Target, an SRPBCC domain-containing protein from Alphaproteobacteria (possibly one domain of it): MTRRMQVDLSEPRDMVLVREFDAPRPLVWKCWSEPEHLAAWWGPDGMSNEVELDVRPGGVQVITMIAADGTRYPIRSVFLEVEVGRKLVGTLTVEDHPMEFHELFAAYAGGDSDGKMRLVMSVLFEDTEGGGTRVTVRQSFPAQSERDANMKMGAEQGWRESFVKLDRHLENLSA

Starting minibinder: PPFASFSNFDFKEIRKLNEEEIKAMLEKLEEMEKEVEKMLSDVDDDDEDEEEELENLLRYIRMYKALLEILLKRMQ

Predicted complex (target, then binder):
């Protein structure tokens, strides 16, 4: 089983992440679709989460990451497609992030950016040989400049840290 | 979940800095950036964990410089 996340940037507007987990697909799906589980693994090291989650087309997801100093980073999504156990597609916006985030994102994205990152995210869940799960995350941005700004702000590191926490969470659930 | 480096900033403390303090910090961050770039150039090709740690540190330094430059420009 591969524990290393792979990153594919070949499509200019997309960040694509592929990671395999040593857990059956229904369990990995549960970790993305139930608020207590999602809260346990989401986000980079050192953050905690408050999660509101309604997994259906038109349903709202709010993940508020909370830093050690109490700073809040709300992530808001509206689900566009839900294929139970297999696929999630939704919007993702960070309009209510701290102003410093918007200023830095705008500086990195350049042009006429208002600093408010927005994208569409899809997550695919596929069975692997041996009973594991391959997860494919695709984040699609309105422009390559915004995809690149997201990368410069450490998105790859944040996802790597999150997926390590998901591994640990899945191990605990399997024990 | 993006933004691991960004989550380590203490914006409350950053907002308290005056122009003189920001300029001093930018000088220190530039020195640190050069040191980390040197360390990264010297890292053993086989040490992927050290390389990743140094790359993360370098990204943090660069983001901090960029944020401070934005704040400094606003004061001038």
């Amino acid at each position: 089983m591969t524990r290393r996340m792979q990153v594919d940037l070949s499509e200019p507007r997309d960040m694509v992440l592929v990671r395999e987990f040593d857990a059956p697909r229904p369990l990995v799906w549960k970790c993305w679709s139930e608020p207590e589980h999602l809260a346990a693994w989401w986000g980079p090291d050192g953050m905690s989460n408050e999660v509101e989650l309604d997994v259906r087309p038109g349903g709202v997801q709010v993940i508020t990451m909370i830093a050690a100093d109490g700073t809040r980073y709300p992530i808001r999504s509206v689900f566009l497609e839900v294929e139970v156990g297999r696929k999630l597609v939704g919007t993702l916006t960070v309009e209510d992030h701290p102003m410093e985030f918007h200023e830095l994102f705008a500086a990195y994205a350049g042009g006429d950016s208002d600093g408010k990152m927005r994208l569409v995210m899809s997550v695919l869940f596929e069975d692997t040989e041996g009973g594991g799960t391959r997860v494919t995350v695709r984040q699609s941005f309105p422009a390559q400049s915004e995809r690149d700004a997201n990368m410069k702000m450490g998105a790859e590191q944040g996802w790597r840290e999150s997926f390590v926490k998901l591994d640990r969470h899945l191990e605990n659930l399997s024990a | 979940p993006p933004f691991a480096s960004f989550s380590n900033f203490d914006f409350k403390e950053i907002r308290k800095l005056n122009e003189e303090e920001i300029k001093a910090m930018l000088e220190k961050l530039e020195e640190m950036e050069k040191e980390v770039e040197k360390m990264l150039s010297d890292v053993d090709d086989d040490d992927e964990d050290e390389e990743e740690e140094l790359e993360n540190l370098l990204r943090y330094i660069r983001m901090y410089k960029a944020l401070l430059e934005i704040l400094l420009k606003r004061m001038q």

The site combined a hydrophobic patch (target Met65, Tyr73, Phe101, Leu104, Tyr108 and Met153), a pair of tryptophans (Trp42 and Trp159) and a polar rim (Glu100, Glu103, Gln157 and Glu161). The binder reached it mainly through its N-terminal segment and last helix.

All structures and outcomes here were predicted by computer, not measured in an assay. Each step was compared with the template, meaning the best design up to that point.

## Step 1: Glu52→Leu

Glu52, in the binder's last helix, only grazed target Arg160. The leucine variant outperformed the starting design in silico and became the template. Leu52 had no steady contact with the target, so the contacts did not explain the gain.

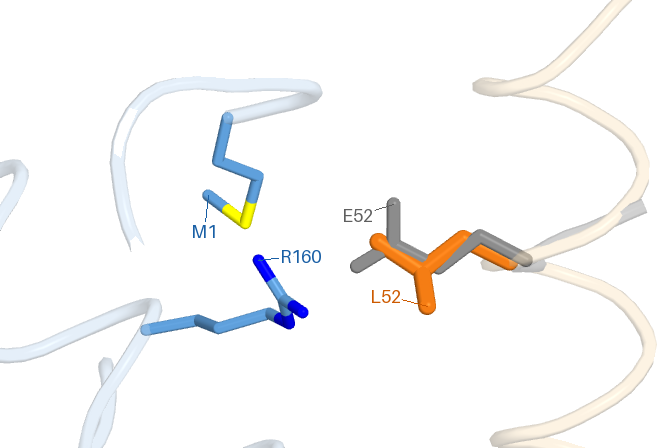
Glu52→Leu near target Met1 and Arg160, with the old side chain gray, the new one orange and target residues blue. Here and below, any dashes link polar atoms that lie close in one sampled model; the text goes by what most predictions agree on, which may be fewer bonds.

## Step 2: Pro2→Leu and Asn56→Thr

Pro2, in the binder's N-terminal loop, touched target Met117, while Asn56, in the last helix, lay against target Gln157. Together the substitutions underperformed in silico and were dropped.

Leu2 met target Gly158, Thr56 scarcely reached Gln157, and binder Ala4 lost target Pro44 and Gln157. A looser hold around Gln157 may have mattered, but neither substitution could be blamed individually.

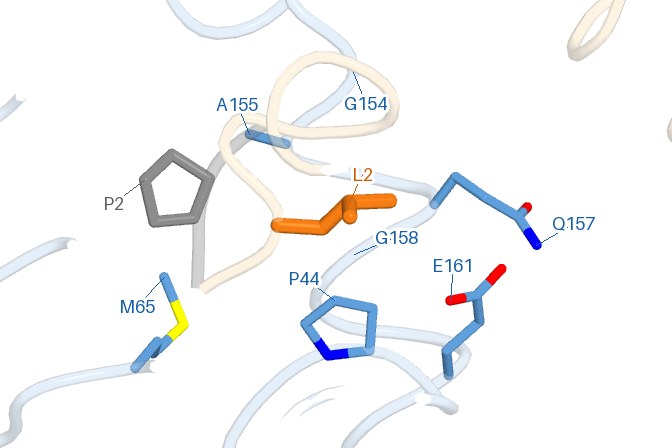
Pro2→Leu among target residues including Pro44, Met65, Gln157 and Gly158.

## Step 3: Pro2→Leu and Phe3→Ser

Binder Pro2 again started against target Met117, and its neighbor Phe3 covered target Met65, Tyr73, His97, Phe101 and Met153. In silico this pair outperformed the template, and both were carried forward.

Leu2 took over Met65, Tyr73 and Phe101, Ser3 settled by target Gly154 and Gln157, and the backbone of binder Ala4 gained a hydrogen bond to target Glu161. Removing the ring probably freed the patch for leucine, which had not settled there with Phe3 present.

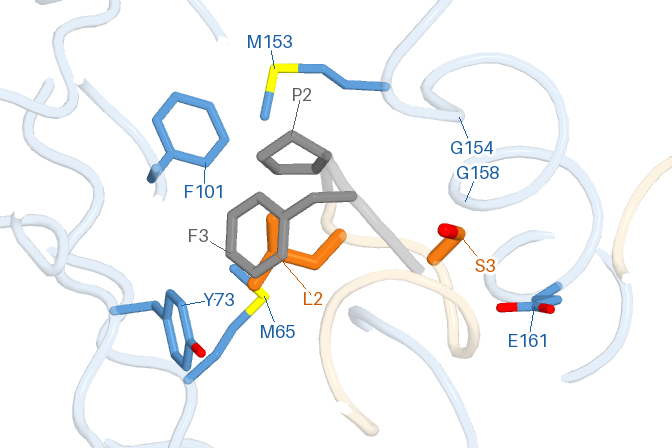
Pro2→Leu and Phe3→Ser near target Met65, Tyr73, Phe101 and Gly154, with the old binder laid onto the new pose.

## Step 4: Ser5→Ala and Glu55→Ser

Neither Ser5, in the binder's first helix, nor Glu55, in its last, steadily touched the target in this template. The variant underperformed in silico and was discarded.

The new residues made no steady contacts either, but the Ser3 contact with target Gln157 and the Ala4 bond to target Glu161 disappeared. The effect seemed indirect, perhaps because serine supports a helix less well than glutamate.

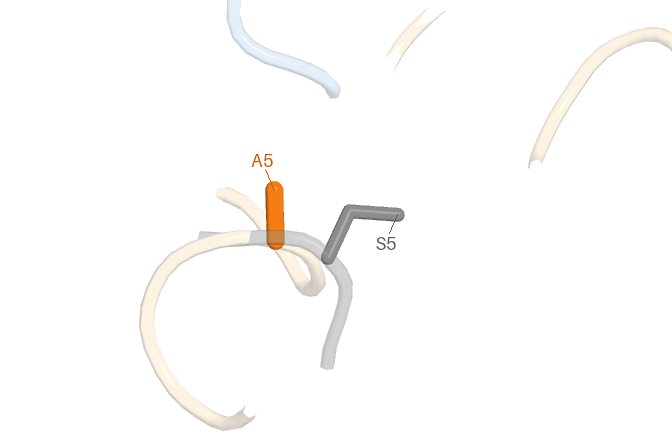
Ser5→Ala, with no target residue close enough to draw.

## Step 5: Met25→Arg

Met25 sat in the binder's third helix, without lasting target contact. Arginine roughly matched the template in silico and was not kept. It also stayed clear of the target, which probably explained the tolerance for a new charge.

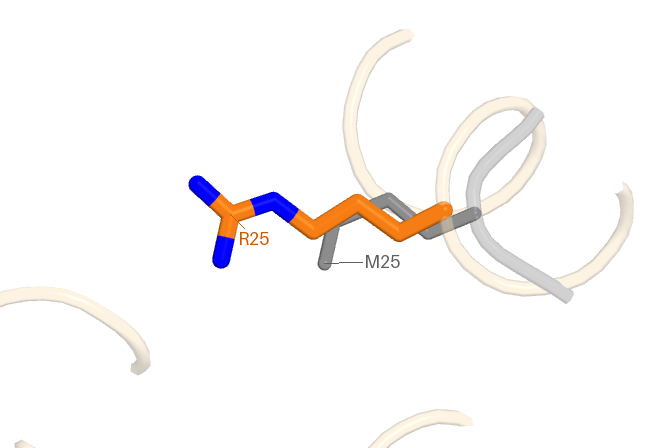
Met25→Arg, with no target residue within drawing range.

## Step 6: Pro1→Ser

The binder's first residue rested against target Trp42 and Trp159. With serine there, the design underperformed in silico by a wide margin and was rejected.

No reliable binding pose was predicted, leaving no new contacts to inspect. Proline's nonpolar ring suits aromatic faces and restricts the backbone, and a small, polar serine plausibly gave up both advantages.

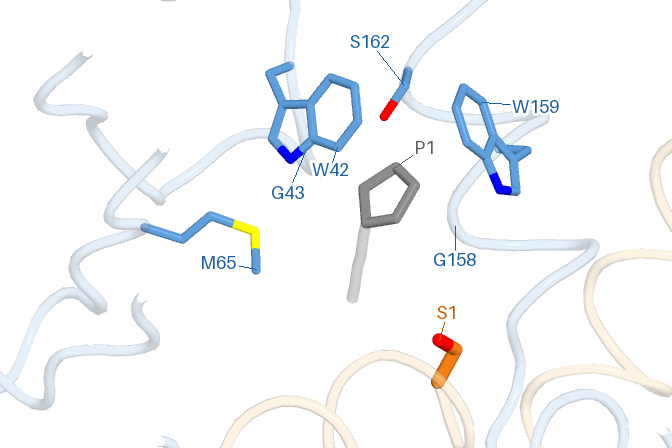
Pro1→Ser near target Trp42, Trp159 and Ser162, with the variant laid onto the template's pose.

## Step 7: Phe6→Tyr and Phe11→Ile

Phe6, in the binder's first helix, contacted target Tyr73, Phe101, Leu104 and Met153, and Phe11, in the second, touched target Glu100. This combination underperformed in silico, so both phenylalanines stayed.

The pose shifted. Tyr6 left Leu104 and Met153 and reached target Met47, Met65 and His97, while binder Leu2 lost its hydrophobic partners. Ile11 kept Glu100 and added a backbone hydrogen bond with target Asp69. The tyrosine hydroxyl may have suited the nonpolar patch poorly, although its effect was not isolated.

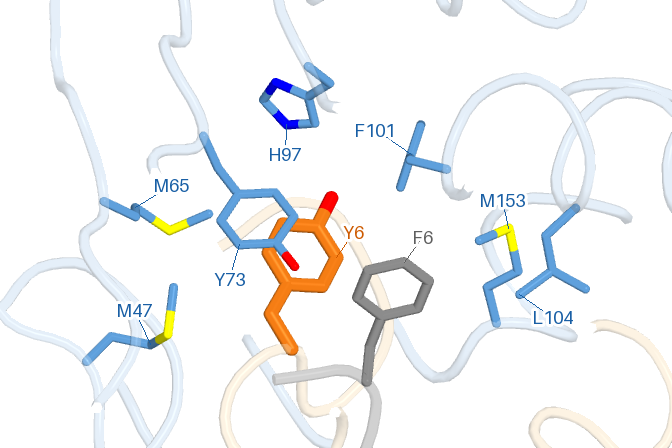
Phe6→Tyr among target Met47, Met65, Tyr73, His97, Phe101, Leu104 and Met153.

## Step 8: Ser3→Asn and Phe6→Met

Binder Ser3 lay by target Gly154 and Gln157, with Phe6 on the hydrophobic patch. The template held its place, as the pair underperformed in silico.

Asn3 hydrogen-bonded to target Asn150 and the Met153 backbone. Met6 kept target Tyr73, Phe101 and Leu104 but lost Met153, and Leu2 replaced Pro1 at the target's tryptophans. The new bonds apparently did not compensate for the rearranged packing, whichever substitution caused it.

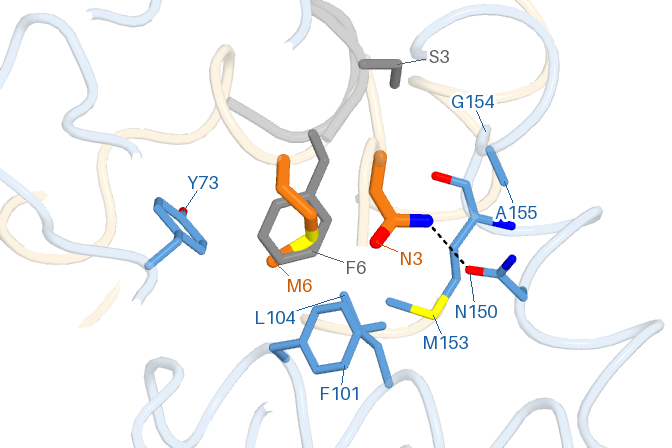
Ser3→Asn and Phe6→Met near target Tyr73, Phe101, Leu104, Asn150 and Met153.

## Step 9: Ser7→Tyr

Ser7, in the binder's first helix, touched target Met47. Tyrosine performed about level with the template in silico and was not adopted.

Its ring kept Met47, added target Pro44, Met65, Tyr73 and His97, and hydrogen-bonded to His97. However, binder Pro1 lost both tryptophans and Leu2 lost Met65, so gains and losses probably canceled.

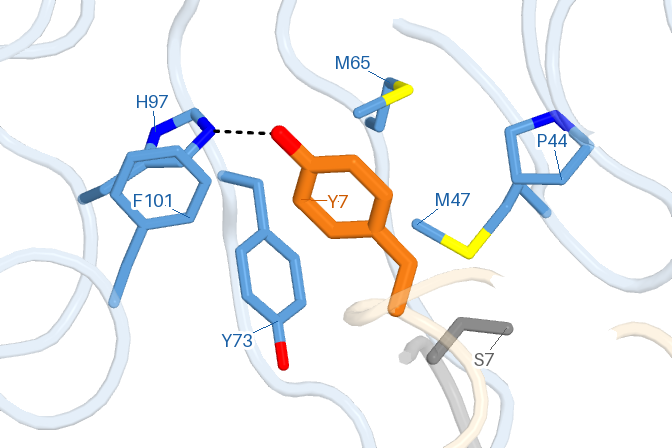
Ser7→Tyr beside target Pro44, Met47, Met65, Tyr73, His97 and Phe101.

## Step 10: Glu48→Lys and Met63→Phe

In the binder's last helix, Glu48 formed a salt bridge with target Arg4, and Met63 fitted against target Leu104, Tyr108 and Met153. The variant underperformed severely in silico and was abandoned.

The prediction gave no dependable pose. Lysine could have repelled Arg4, or a rigid ring could have crowded the space that flexible methionine had filled.

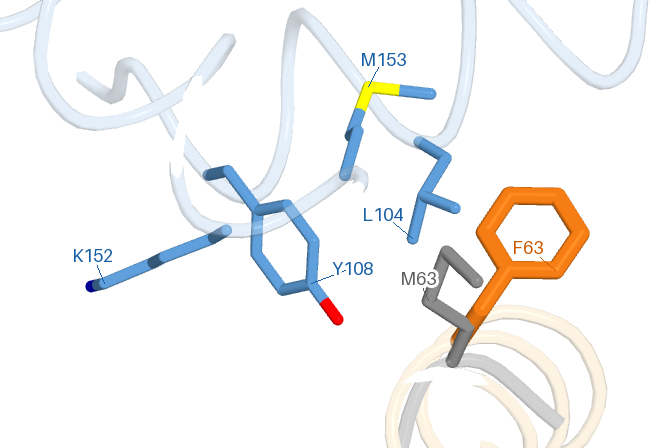
Met63→Phe near target Leu104, Tyr108, Lys152 and Met153, with the variant laid onto the template's pose.

## Step 11: Ser5→Ala and Leu71→Arg

Neither binder Ser5 nor Leu71, near the end of the last helix, had a steady target partner. The pair outperformed the template in silico and replaced it.

Arg71 formed a salt bridge with target Glu103, while Ala5 remained out of contact. Binder Leu2 also gained target Met47, and Phe11 gained target Thr71 and Pro98. A positive charge facing the acidic rim was the likeliest explanation, though a contribution from Ala5 could not be excluded.

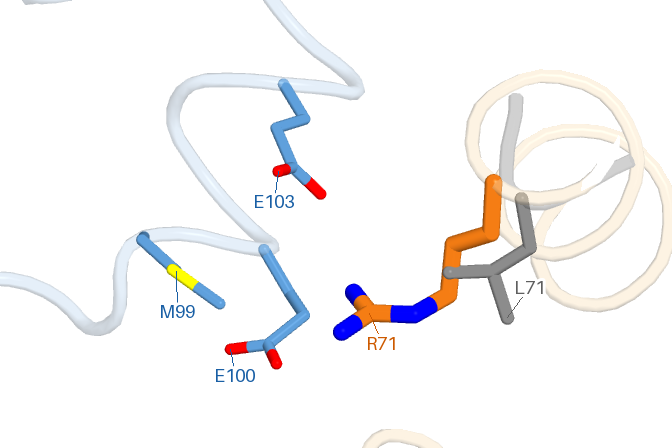
Leu71→Arg near target Met99, Glu100 and Glu103.

## Step 12: Met63→Ala

Binder Met63 bridged target Leu104, Tyr108 and Met153. Shortening it to alanine gave a design that underperformed in silico, and methionine was retained.

Ala63 only brushed Leu104 and Tyr108 and no longer reached Met153. A single methyl group was probably too small to fill this hydrophobic spot.

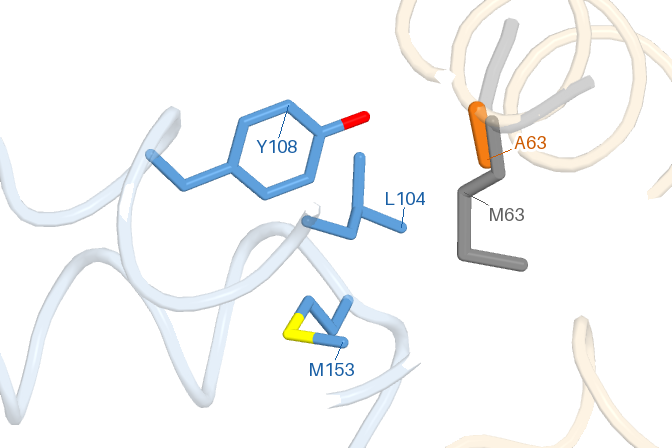
Met63→Ala facing target Leu104, Tyr108 and Met153.

## Step 13: Ile61→Val

Ile61 belonged to the binder's last helix but did not steadily engage the target. Valine made little difference in silico, and the template stood. Val61 also stayed off the interface, where losing one carbon presumably mattered little.

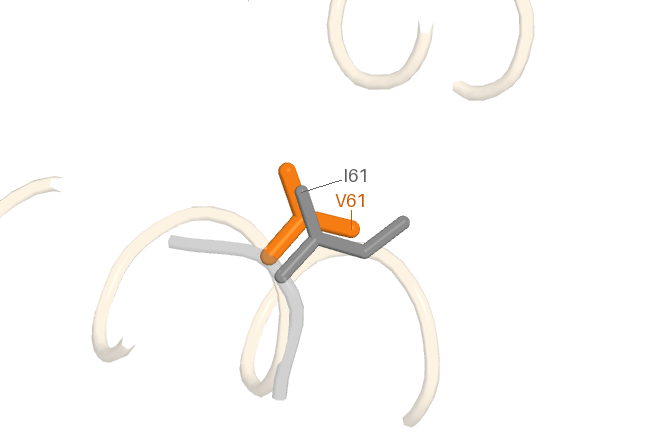
Ile61→Val, with no target residue near enough to show.

## Step 14: Asn56→Leu and Met63→Phe

Binder Asn56 touched target Gln157 and hydrogen-bonded to Glu161, while Met63 occupied its spot by target Leu104, Tyr108 and Met153. This variant greatly underperformed in silico and was set aside.

No trustworthy pose emerged. Both variants carrying Phe63 had ended this way, which cast suspicion on the ring. It was never tested alone, however, and leucine at position 56 could not supply asparagine's side-chain hydrogen bond.

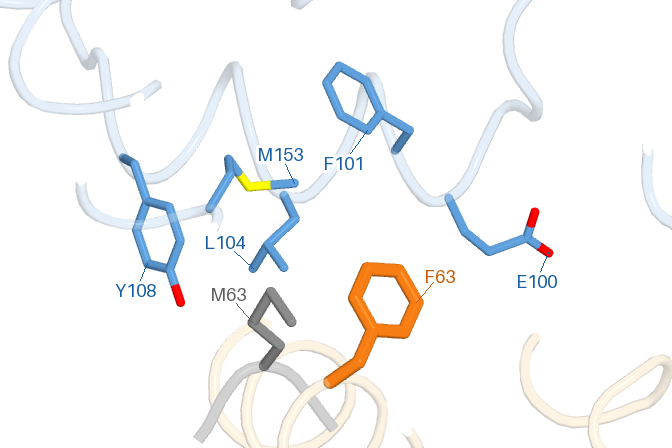
Met63→Phe near target Glu100, Phe101, Leu104, Tyr108 and Met153.

## Step 15: Asn56→Thr and Met63→Ala

Binder Asn56 again began at target Gln157 and Glu161, and Met63 at the hydrophobic patch. The smaller residues underperformed in silico, leaving the template unchanged.

Thr56 hydrogen-bonded to Gln157 instead of Glu161, and Ala63 kept only target Leu104. Alanine had already been unfavorable alone, so this step said little about threonine beyond its failure to make up the loss.

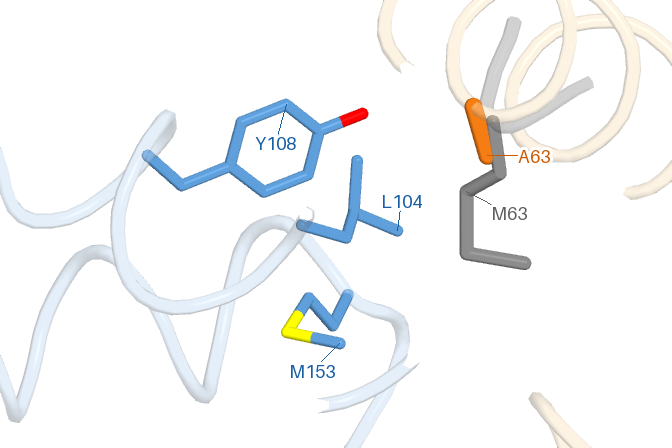
Met63→Ala beside target Leu104, Tyr108 and Met153.

## The resulting design

The best design came from step 11 and carried Pro2→Leu, Phe3→Ser, Ser5→Ala, Glu52→Leu and Leu71→Arg. It far outperformed the starting binder in silico, with a confidently predicted interface.

Its sequence: PLSAAFSNFDFKEIRKLNEEEIKAMLEKLEEMEKEVEKMLSDVDDDDEDEELELENLLRYIRMYKALLEIRLKRMQ

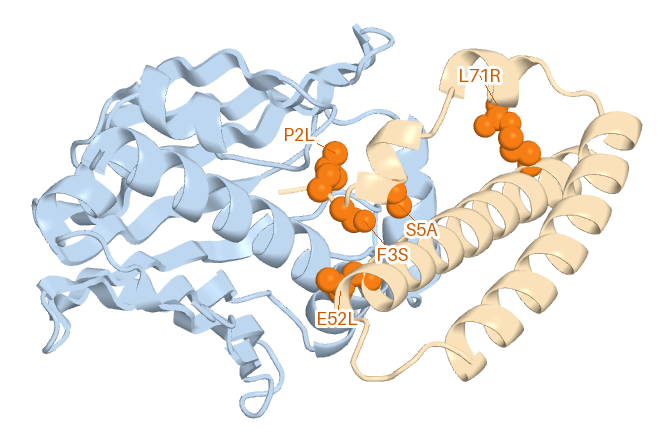
The whole final complex, with the target pale blue, the binder pale orange and side chains that differ from the start as orange spheres.

## What this target wanted

The predictions favored well-fitted nonpolar side chains at the center. Binder Pro1 met target Trp42 and Trp159, and Leu2, paired with a small Ser3, covered target Met47, Met65, Tyr73 and Phe101. Binder Phe6 and a long, flexible Met63 shared target Leu104 and Met153, with Phe11 at the edge by target Tyr73 and Pro98.

Around the rim, the favored design used complementary polar groups: binder Asn56 at target Gln157 and Glu161, Arg15 at target Glu100, and Arg71 and Arg74 at target Glu103. Of these, only positions 56 and 71 were varied, and never alone.

The clearest things to avoid were serine at binder position 1 and alanine at 63. Phenylalanine at 63 and replacements for Phe6 also looked unfavorable, though only in pairs. Extra bulk at position 7 brought no predicted benefit, apparently because it displaced contacts the binder already had.